Minibinder mutations against a Propionibacteriaceae nucleotidyltransferase family protein

A tryptophan at the start of an acidic helix was the most distinctive residue of the site on this target, a nucleotidyltransferase family protein from Propionibacteriaceae. All structures and binding effects described here were computed, not measured.

Target sequence: MDATLLADIDRRAAIEATSRSSVIRAALQAYLAGAPRGVLKISADSLRRIAEIGDRYGLASLEVFGSVAAGTATPASDVDLLYELRPGRRLGWEIEDLTAELAEVFGRPVDLVARTALHPRLKDAVLNQAQAIYAT

Starting binder, 80 residues: SELERAYEEIVEELERDGFEDSEDAYLYFFALYRLARRTKDRRLRRDYLRRFRRAFSNYKGIPPRARKRFLQRMRAIEAQ

The predicted pose of the binder on its target:
């Protein structure tokens, strides 16, 4: 693999807040799936990894919304996630570590939105389409 | 899109009202990063990056690991 390609992959990974291996994995998964499908399915293995992460960070729930939930996601689409914490749990800047771990699972950028901080202008768009992927 | 418009409004609110805690700071920096990453308008991207850099240099509460990630993100966007 030439150095220019690796540099481009690394640049993509940095922009998307993920790793080189995650970018490569996502690209291979899209290629092996054939022509673009428009919908990214969450595998059983990914759900197990998400559950382990959710337990470690003290999440009460994690839901997908946006294009992934609506079935219009492309391989380039962000994964929009709505989270809620268990009573008494606070993340502070740990939210960055959580985001990075989830991006590894999805192989693409993840946007985390706190359910308790959901901006009123986002409420209808988010809550009508949210689908649980982790809950305690 | 509705999400990008909502993030623009959140950024404006936080610039107007300031940060009450680290969660506000995270939201502000992440919103600007997302807006800069997704816009097709080069002038708007530069404006988001400028606002990010100004606030980021003035805010001292960011842990080293998070600071490194944001700096890497900003450099990658600027190289586009």
């Amino acid at each position: 693999m030439d150095a220019t390609l690796l540099a481009d992959i690394d640049r993509r990974a940095a922009i998307e807040a993920t790793s080189r291996s995650s970018v490569i994995r996502a690209a291979l998964q899209a290629y092996l799936a054939g022509a673009p499908r428009g919908v990214l399915k969450i595998s059983a293995d990914s759900l197990r990894r998400i559950a382990e992460i959710g337990d470690r960070y003290g999440l009460a729930s994690l839901e997908v919304f946006g294009s992934v939930a609506a079935g219009t996601a492309t391989p380039a689409s962000d994964v929009d996630l709505l989270y809620e914490l268990r009573p008494g749990r606070r993340l502070g800047w740990e939210i960055e570590d959580l985001t990075a771990e989830l991006a590894e699972v999805f192989g693409r950028p993840v946007d985390l939105v706190a359910r308790t901080a959901l901006h009123p202008r986002l409420k209808d768009a988010v809550l009508n389409q949210a689908q649980a992927i982790y809950a305690t | 899109s509705e999400l990008e418009r909502a993030y623009e409004e959140i950024v404006e609110e936080l610039e107007r009202d300031g940060f009450e805690d680290s969660e506000d700071a995270y939201l502000y920096f992440f919103a600007l990063y997302r807006l800069a990453r997704r816009t097709k308008d080069r002038r708007l991207r530069r404006d988001y990056l400028r606002r990010f850099r100004r606030a980021f240099s003035n805010y001292k509460g960011i842990p080293p690991r998070a600071r490194k990630r944001f700096l890497q993100r900003m450099r990658a966007i600027e190289a586009q």

Initially, binder helices 2 and 4 and a loop surrounded that tryptophan, target Trp93. Binder arginines paired with target Asp78, Asp80, Glu96, Asp97 and Asp111, while helix 1 lay against target Phe65 and Leu122. Each mutant was made from the best binder so far, called the parent.

The first mutation, p.Ala66Arg, replaced a helix 4 alanine resting on target Trp93 and Glu96. Predicted affinity fell. The mutant could not be placed reliably, perhaps because arginine was too long for this spot despite the nearby acids.

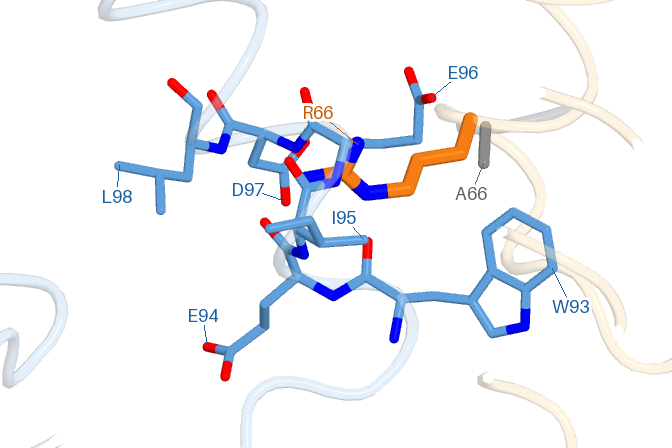
Mutation p.Ala66Arg overlaid on the parent's pose near target Trp93 and Glu96, with the old side chain gray, the new one orange and target residues blue. These views use one predicted model apiece and draw its polar contacts as dashes; the text follows the consensus of the predictions, so the two can differ.

In helix 2, p.Ser22Ala changed a serine that grazed target Gly92 and Trp93. The mutant ranked better and became the parent. Alanine settled against both residues, suggesting that a small nonpolar group suited this surface, and binder Tyr59 also reached target Trp93.

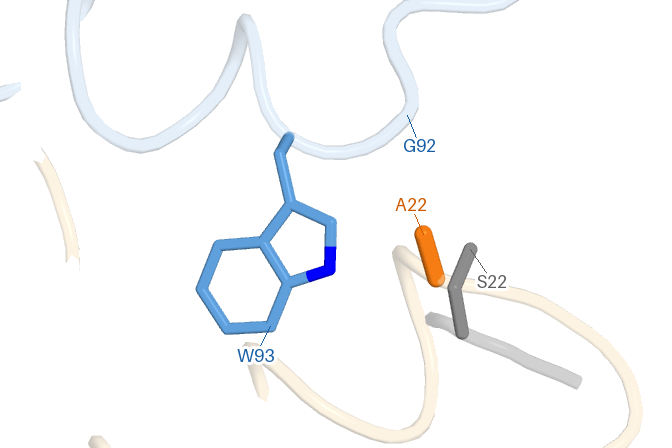
Mutation p.Ser22Ala beside target Gly92 and Trp93.

Next, p.Tyr26Trp came with p.Arg73Lys. The helix 2 tyrosine had touched target Trp93, Ile95 and Glu96 and hydrogen-bonded to Thr99, while the helix 4 arginine paired with Glu96. Predicted affinity was about unchanged, so the parent stayed. Tryptophan kept the packing and moved the hydrogen bond to Glu96, and lysine kept the salt bridge, apparently an even trade.

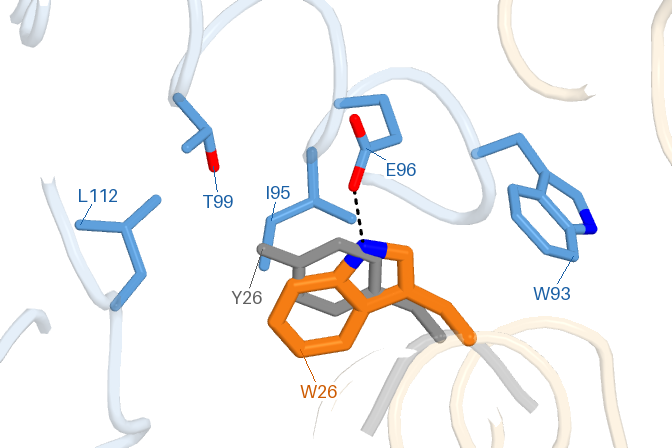
Mutation p.Tyr26Trp among target Trp93, Ile95, Glu96 and Thr99.

Alone, p.Arg73Lys again replaced the partner of target Glu96. The mutant ranked level with the parent and was set aside. This time lysine made no lasting contact, which implied that the salt bridge contributed little.

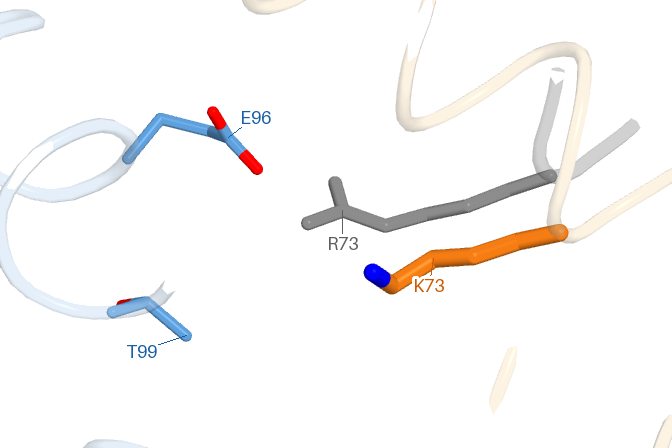
Mutation p.Arg73Lys near target Glu96 and Thr99.

In helix 1, p.Tyr7Met replaced a ring in light contact with target Asp111 and Val113. The modelled interaction got weaker. No dependable pose emerged, and those faint contacts did not explain the loss.

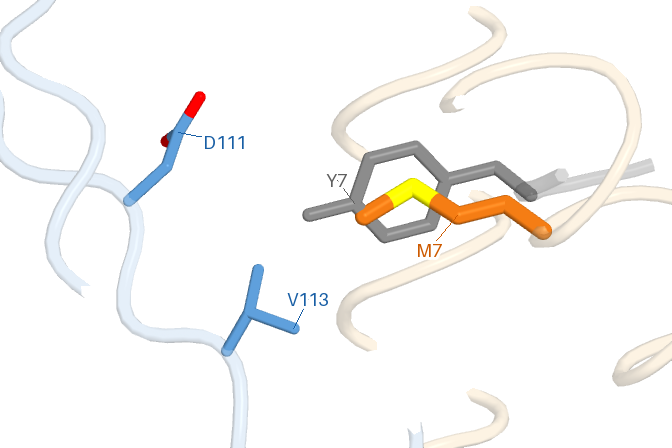
Mutation p.Tyr7Met near target Asp111 and Val113.

With p.Phe70Tyr, a hydroxyl was added to a helix 4 ring lying against target Trp93. Predicted affinity fell sharply. The binder's placement became uncertain, possibly because the hydroxyl lacked room or a hydrogen-bond partner.

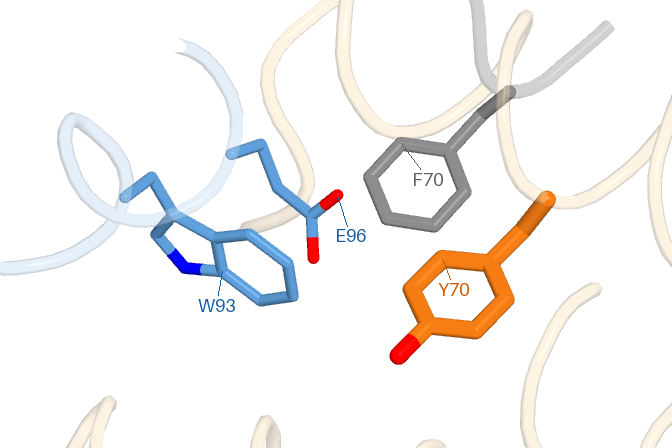
Mutation p.Phe70Tyr beside target Trp93 and Glu96.

Another mutant combined p.Ala25Lys, at a helix 2 alanine brushing target Trp93, with p.Arg73Lys, at the salt bridge to target Glu96. It ranked worse and had no reliable pose. Since p.Arg73Lys alone had been neutral, the likely cause was a long, charged residue at binder position 25, beside the target's tryptophan.

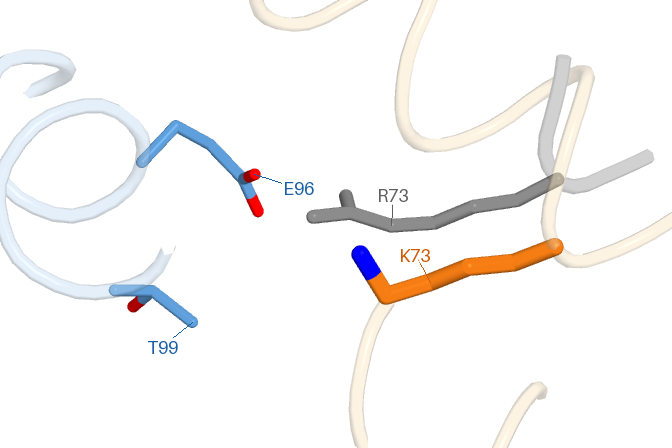
Mutation p.Arg73Lys with target Glu96 and Thr99.

Then p.Tyr26Trp was paired with p.Ala66Val. Both old residues had touched target Trp93 and Glu96, and the tyrosine also reached Ile95 and Thr99. The pair was predicted to strengthen binding and was carried forward. Tryptophan again hydrogen-bonded to Glu96, and valine kept alanine's partners. Because p.Tyr26Trp had appeared neutral earlier, a snugger fit by valine was plausible, although valine was never tested alone.

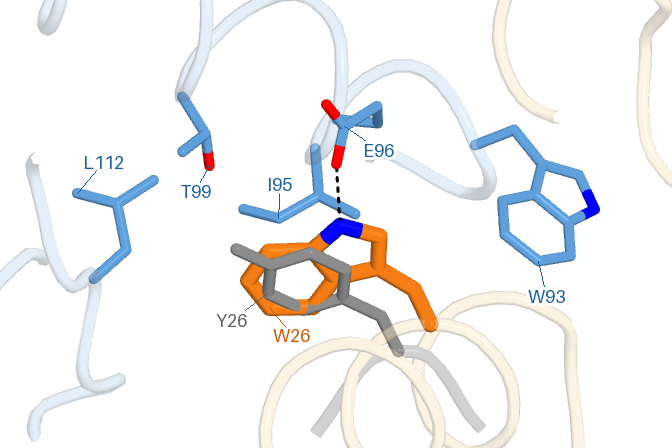
Mutation p.Tyr26Trp with target Trp93, Ile95, Glu96 and Thr99.

Mutations p.Ala22Met and p.Ala76Leu enlarged two alanines, the first against target Gly92 and Trp93, the second in helix 4 without a steady partner. Predicted affinity fell. Methionine kept those contacts and leucine found none, but binder Glu23 lost its hold on target Gly92, perhaps through crowding.

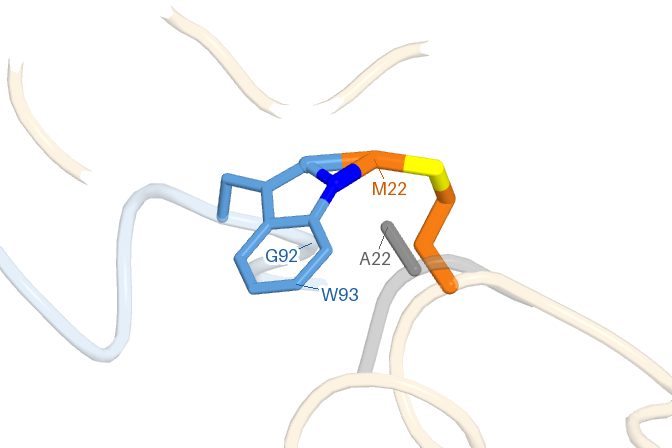
Mutation p.Ala22Met beside target Gly92 and Trp93.

The pair p.Arg38Asp and p.Phe70Lys replaced a helix 2 arginine bridged to target Asp78 and a ring that by then only skimmed target Glu96. The modelled interaction got much weaker. In an altered pose, the aspartate hydrogen-bonded to target Ser67 and Ser77 but sat near Asp80, and lysine had no stable partner. Charge repulsion and loss of the ring may both have mattered.

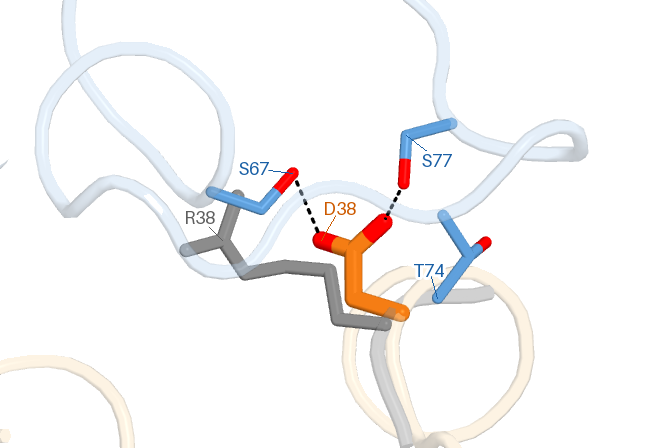
Mutation p.Arg38Asp near target Ser67, Thr74 and Ser77, with the parent overlaid on the mutant's pose.

Two glutamates changed in p.Glu2Asp and p.Glu23Leu. The first, in helix 1, had leaned on target Leu122, and the second, in helix 2, had hydrogen-bonded to the backbone of target Leu91 and Gly92. Predicted affinity held roughly steady, and neither was kept. Aspartate scarcely reached Leu122, while leucine met target Ile95, possibly offsetting the lost hydrogen bonds.

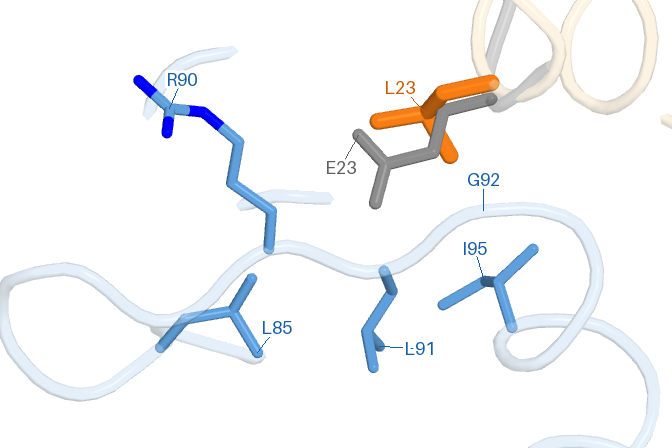
Mutation p.Glu23Leu near target Leu91, Gly92 and Ile95.

Around target Trp93, p.Phe29Tyr altered a helix 2 ring pressed against it, and p.Gly61Trp a loop glycine just within reach. This mutant ranked far worse. It gave no trustworthy pose, and either a buried hydroxyl or the added bulk could have disrupted the pocket for the tryptophan.

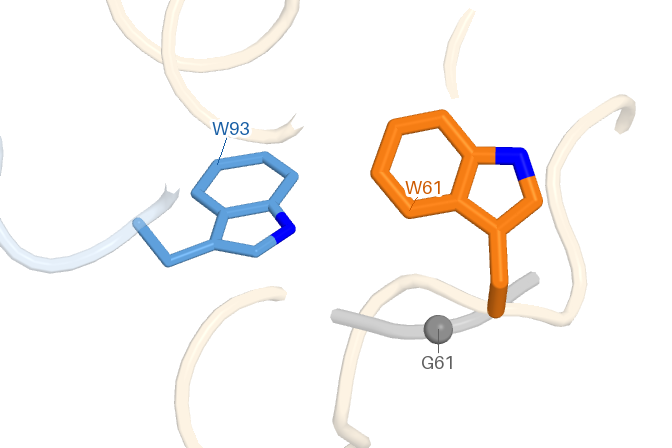
Mutation p.Gly61Trp overlaid on the parent's pose beside target Trp93.

Mutation p.Arg34Tyr replaced a helix 2 arginine bridging target Asp78, Asp80 and Asp111, while p.Phe70Ile replaced the ring grazing target Glu96. Together they were predicted to weaken binding greatly. The complex could not be modelled with confidence, and the lost charge, the lost ring or both may have been responsible.

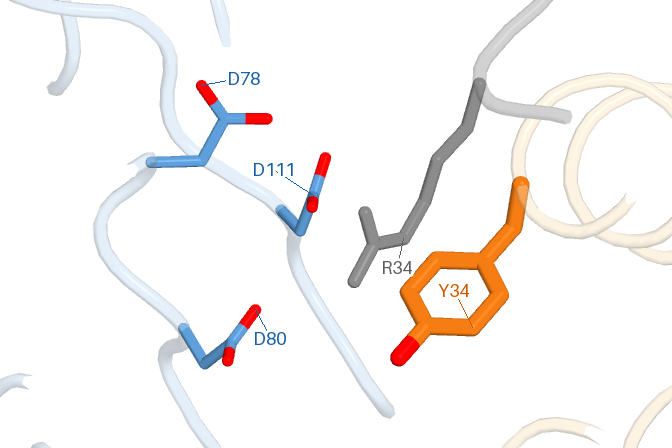
Mutation p.Arg34Tyr among target Asp78, Asp80 and Asp111.

In p.Trp26Leu with p.Ile62Trp, both old residues had lain against target Trp93, the isoleucine from the loop, and the tryptophan had also met target Ile95 and Glu96. Predicted affinity fell steeply, with no clear pose. Shrinking one wall of the pocket and enlarging another probably spoiled its shape.

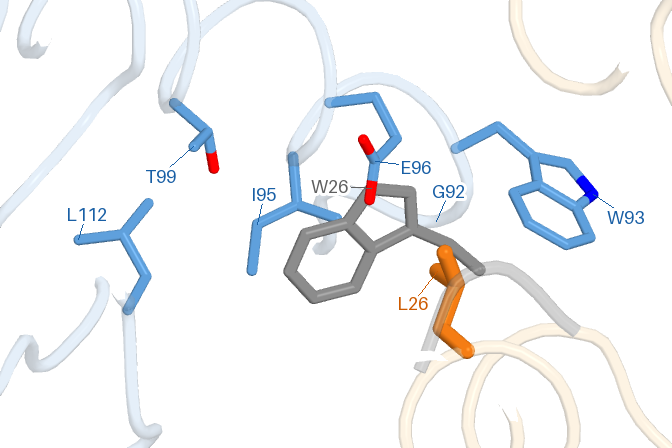
Mutation p.Trp26Leu near target Trp93, Ile95 and Glu96.

Mutations p.Arg37Tyr and p.Arg69Glu removed a helix 2 arginine paired with target Asp78 and Asp111 and a helix 4 arginine lying on target Glu96 and Ala100. The mutant ranked far worse. Its placement was unresolved, plausibly because a more negative binder suited this acidic surface poorly.

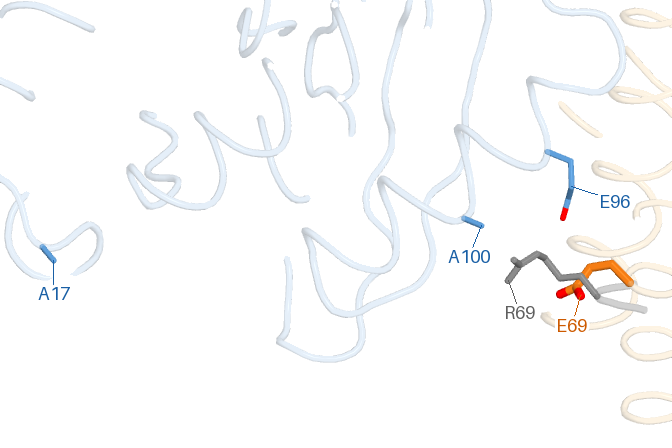
Mutation p.Arg69Glu near target Ala17, Glu96 and Ala100.

Next, p.Glu2Leu and p.Arg34Lys changed the glutamate on target Leu122 and the arginine bridging target Asp78, Asp80 and Asp111. Predicted affinity rose sharply, and this mutant became the parent. Leucine nestled against target Phe65, Ala125 and Val126, while lysine kept the bridges to Asp78 and Asp111. Covering that hydrophobic patch was a plausible reason, but neither mutation was isolated.

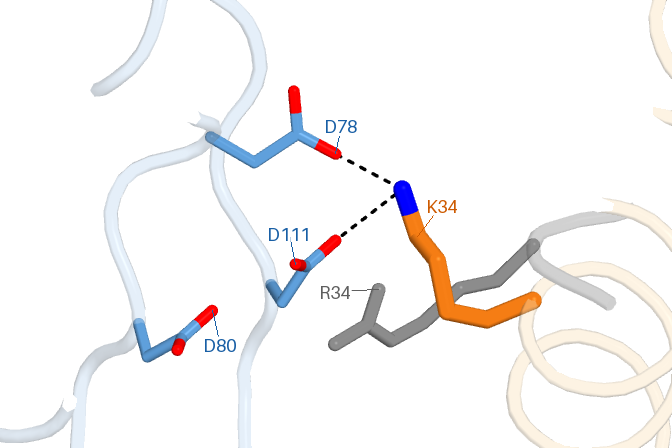
Mutation p.Arg34Lys among target Asp78, Asp80 and Asp111.

Mutation p.Val66Met lengthened the side chain against target Trp93 and Glu96. The modelled interaction got far weaker. Methionine kept both partners, but hydrogen bonds from binder Tyr7 to target Leu112 and from binder Glu23 to target Tyr83 disappeared. As with arginine here, the extra length may have disturbed the binder's seating.

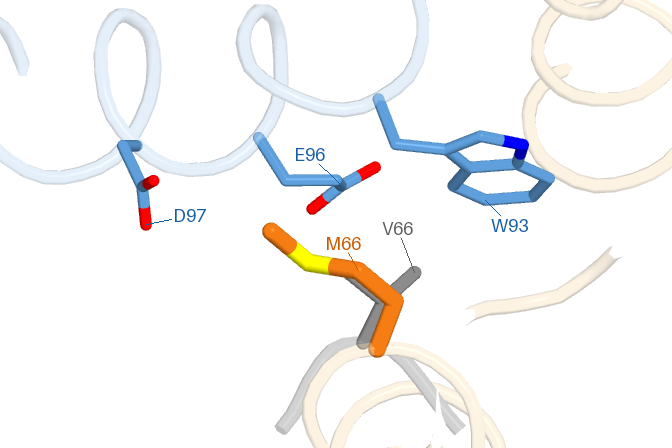
Mutation p.Val66Met beside target Trp93, Glu96 and Asp97.

The pair p.Glu20Phe and p.Phe30Met replaced a loop glutamate brushing target Arg90 and a helix 2 ring resting on target Asp111. Predicted affinity fell a long way. The new phenylalanine hardly met Arg90, and methionine left Asp111 and only skimmed target Glu96. The hydrogen bonds to target Leu112 and Tyr83 were lost again, suggesting a shift that either mutation could have caused.

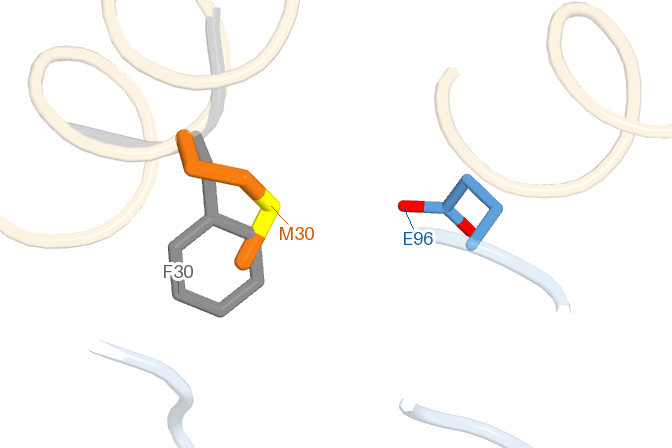
Mutation p.Phe30Met near target Glu96, with the parent overlaid on the mutant's pose.

The best design carried p.Glu2Leu, p.Ser22Ala, p.Tyr26Trp, p.Arg34Lys and p.Ala66Val. It ranked far better than the start, and its interface was predicted with confidence.

Final sequence: SLLERAYEEIVEELERDGFEDAEDAWLYFFALYKLARRTKDRRLRRDYLRRFRRAFSNYKGIPPRVRKRFLQRMRAIEAQ

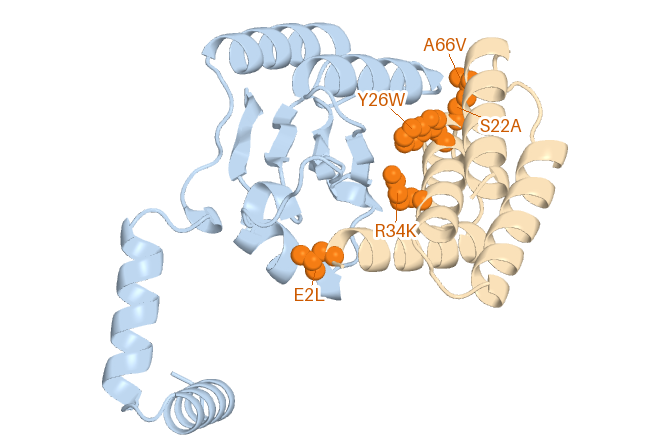
The whole final complex, with the target pale blue, the binder pale orange and side chains that differ from the start as orange spheres.

Overall, the predictions favored a close-fitting, largely nonpolar pocket around target Trp93, built from binder Trp26, Phe29, Tyr59, Gly61, Ile62 and Pro63, with compact side chains at positions 22 and 66. They favored positive charges facing the target's acids, as with binder Lys34 and Arg65, though the salt bridge at position 73 seemed dispensable. The preferred binder also set Leu2 on the hydrophobic patch around target Phe65 and kept its rings at positions 7 and 30. The predictions argued against long side chains at binder positions 25 and 66 and against replacing binder Phe70. On the evidence of paired mutations only, they also disfavored extra bulk at positions 22, 61 and 62 and the loss of positive charge opposite the acidic residues.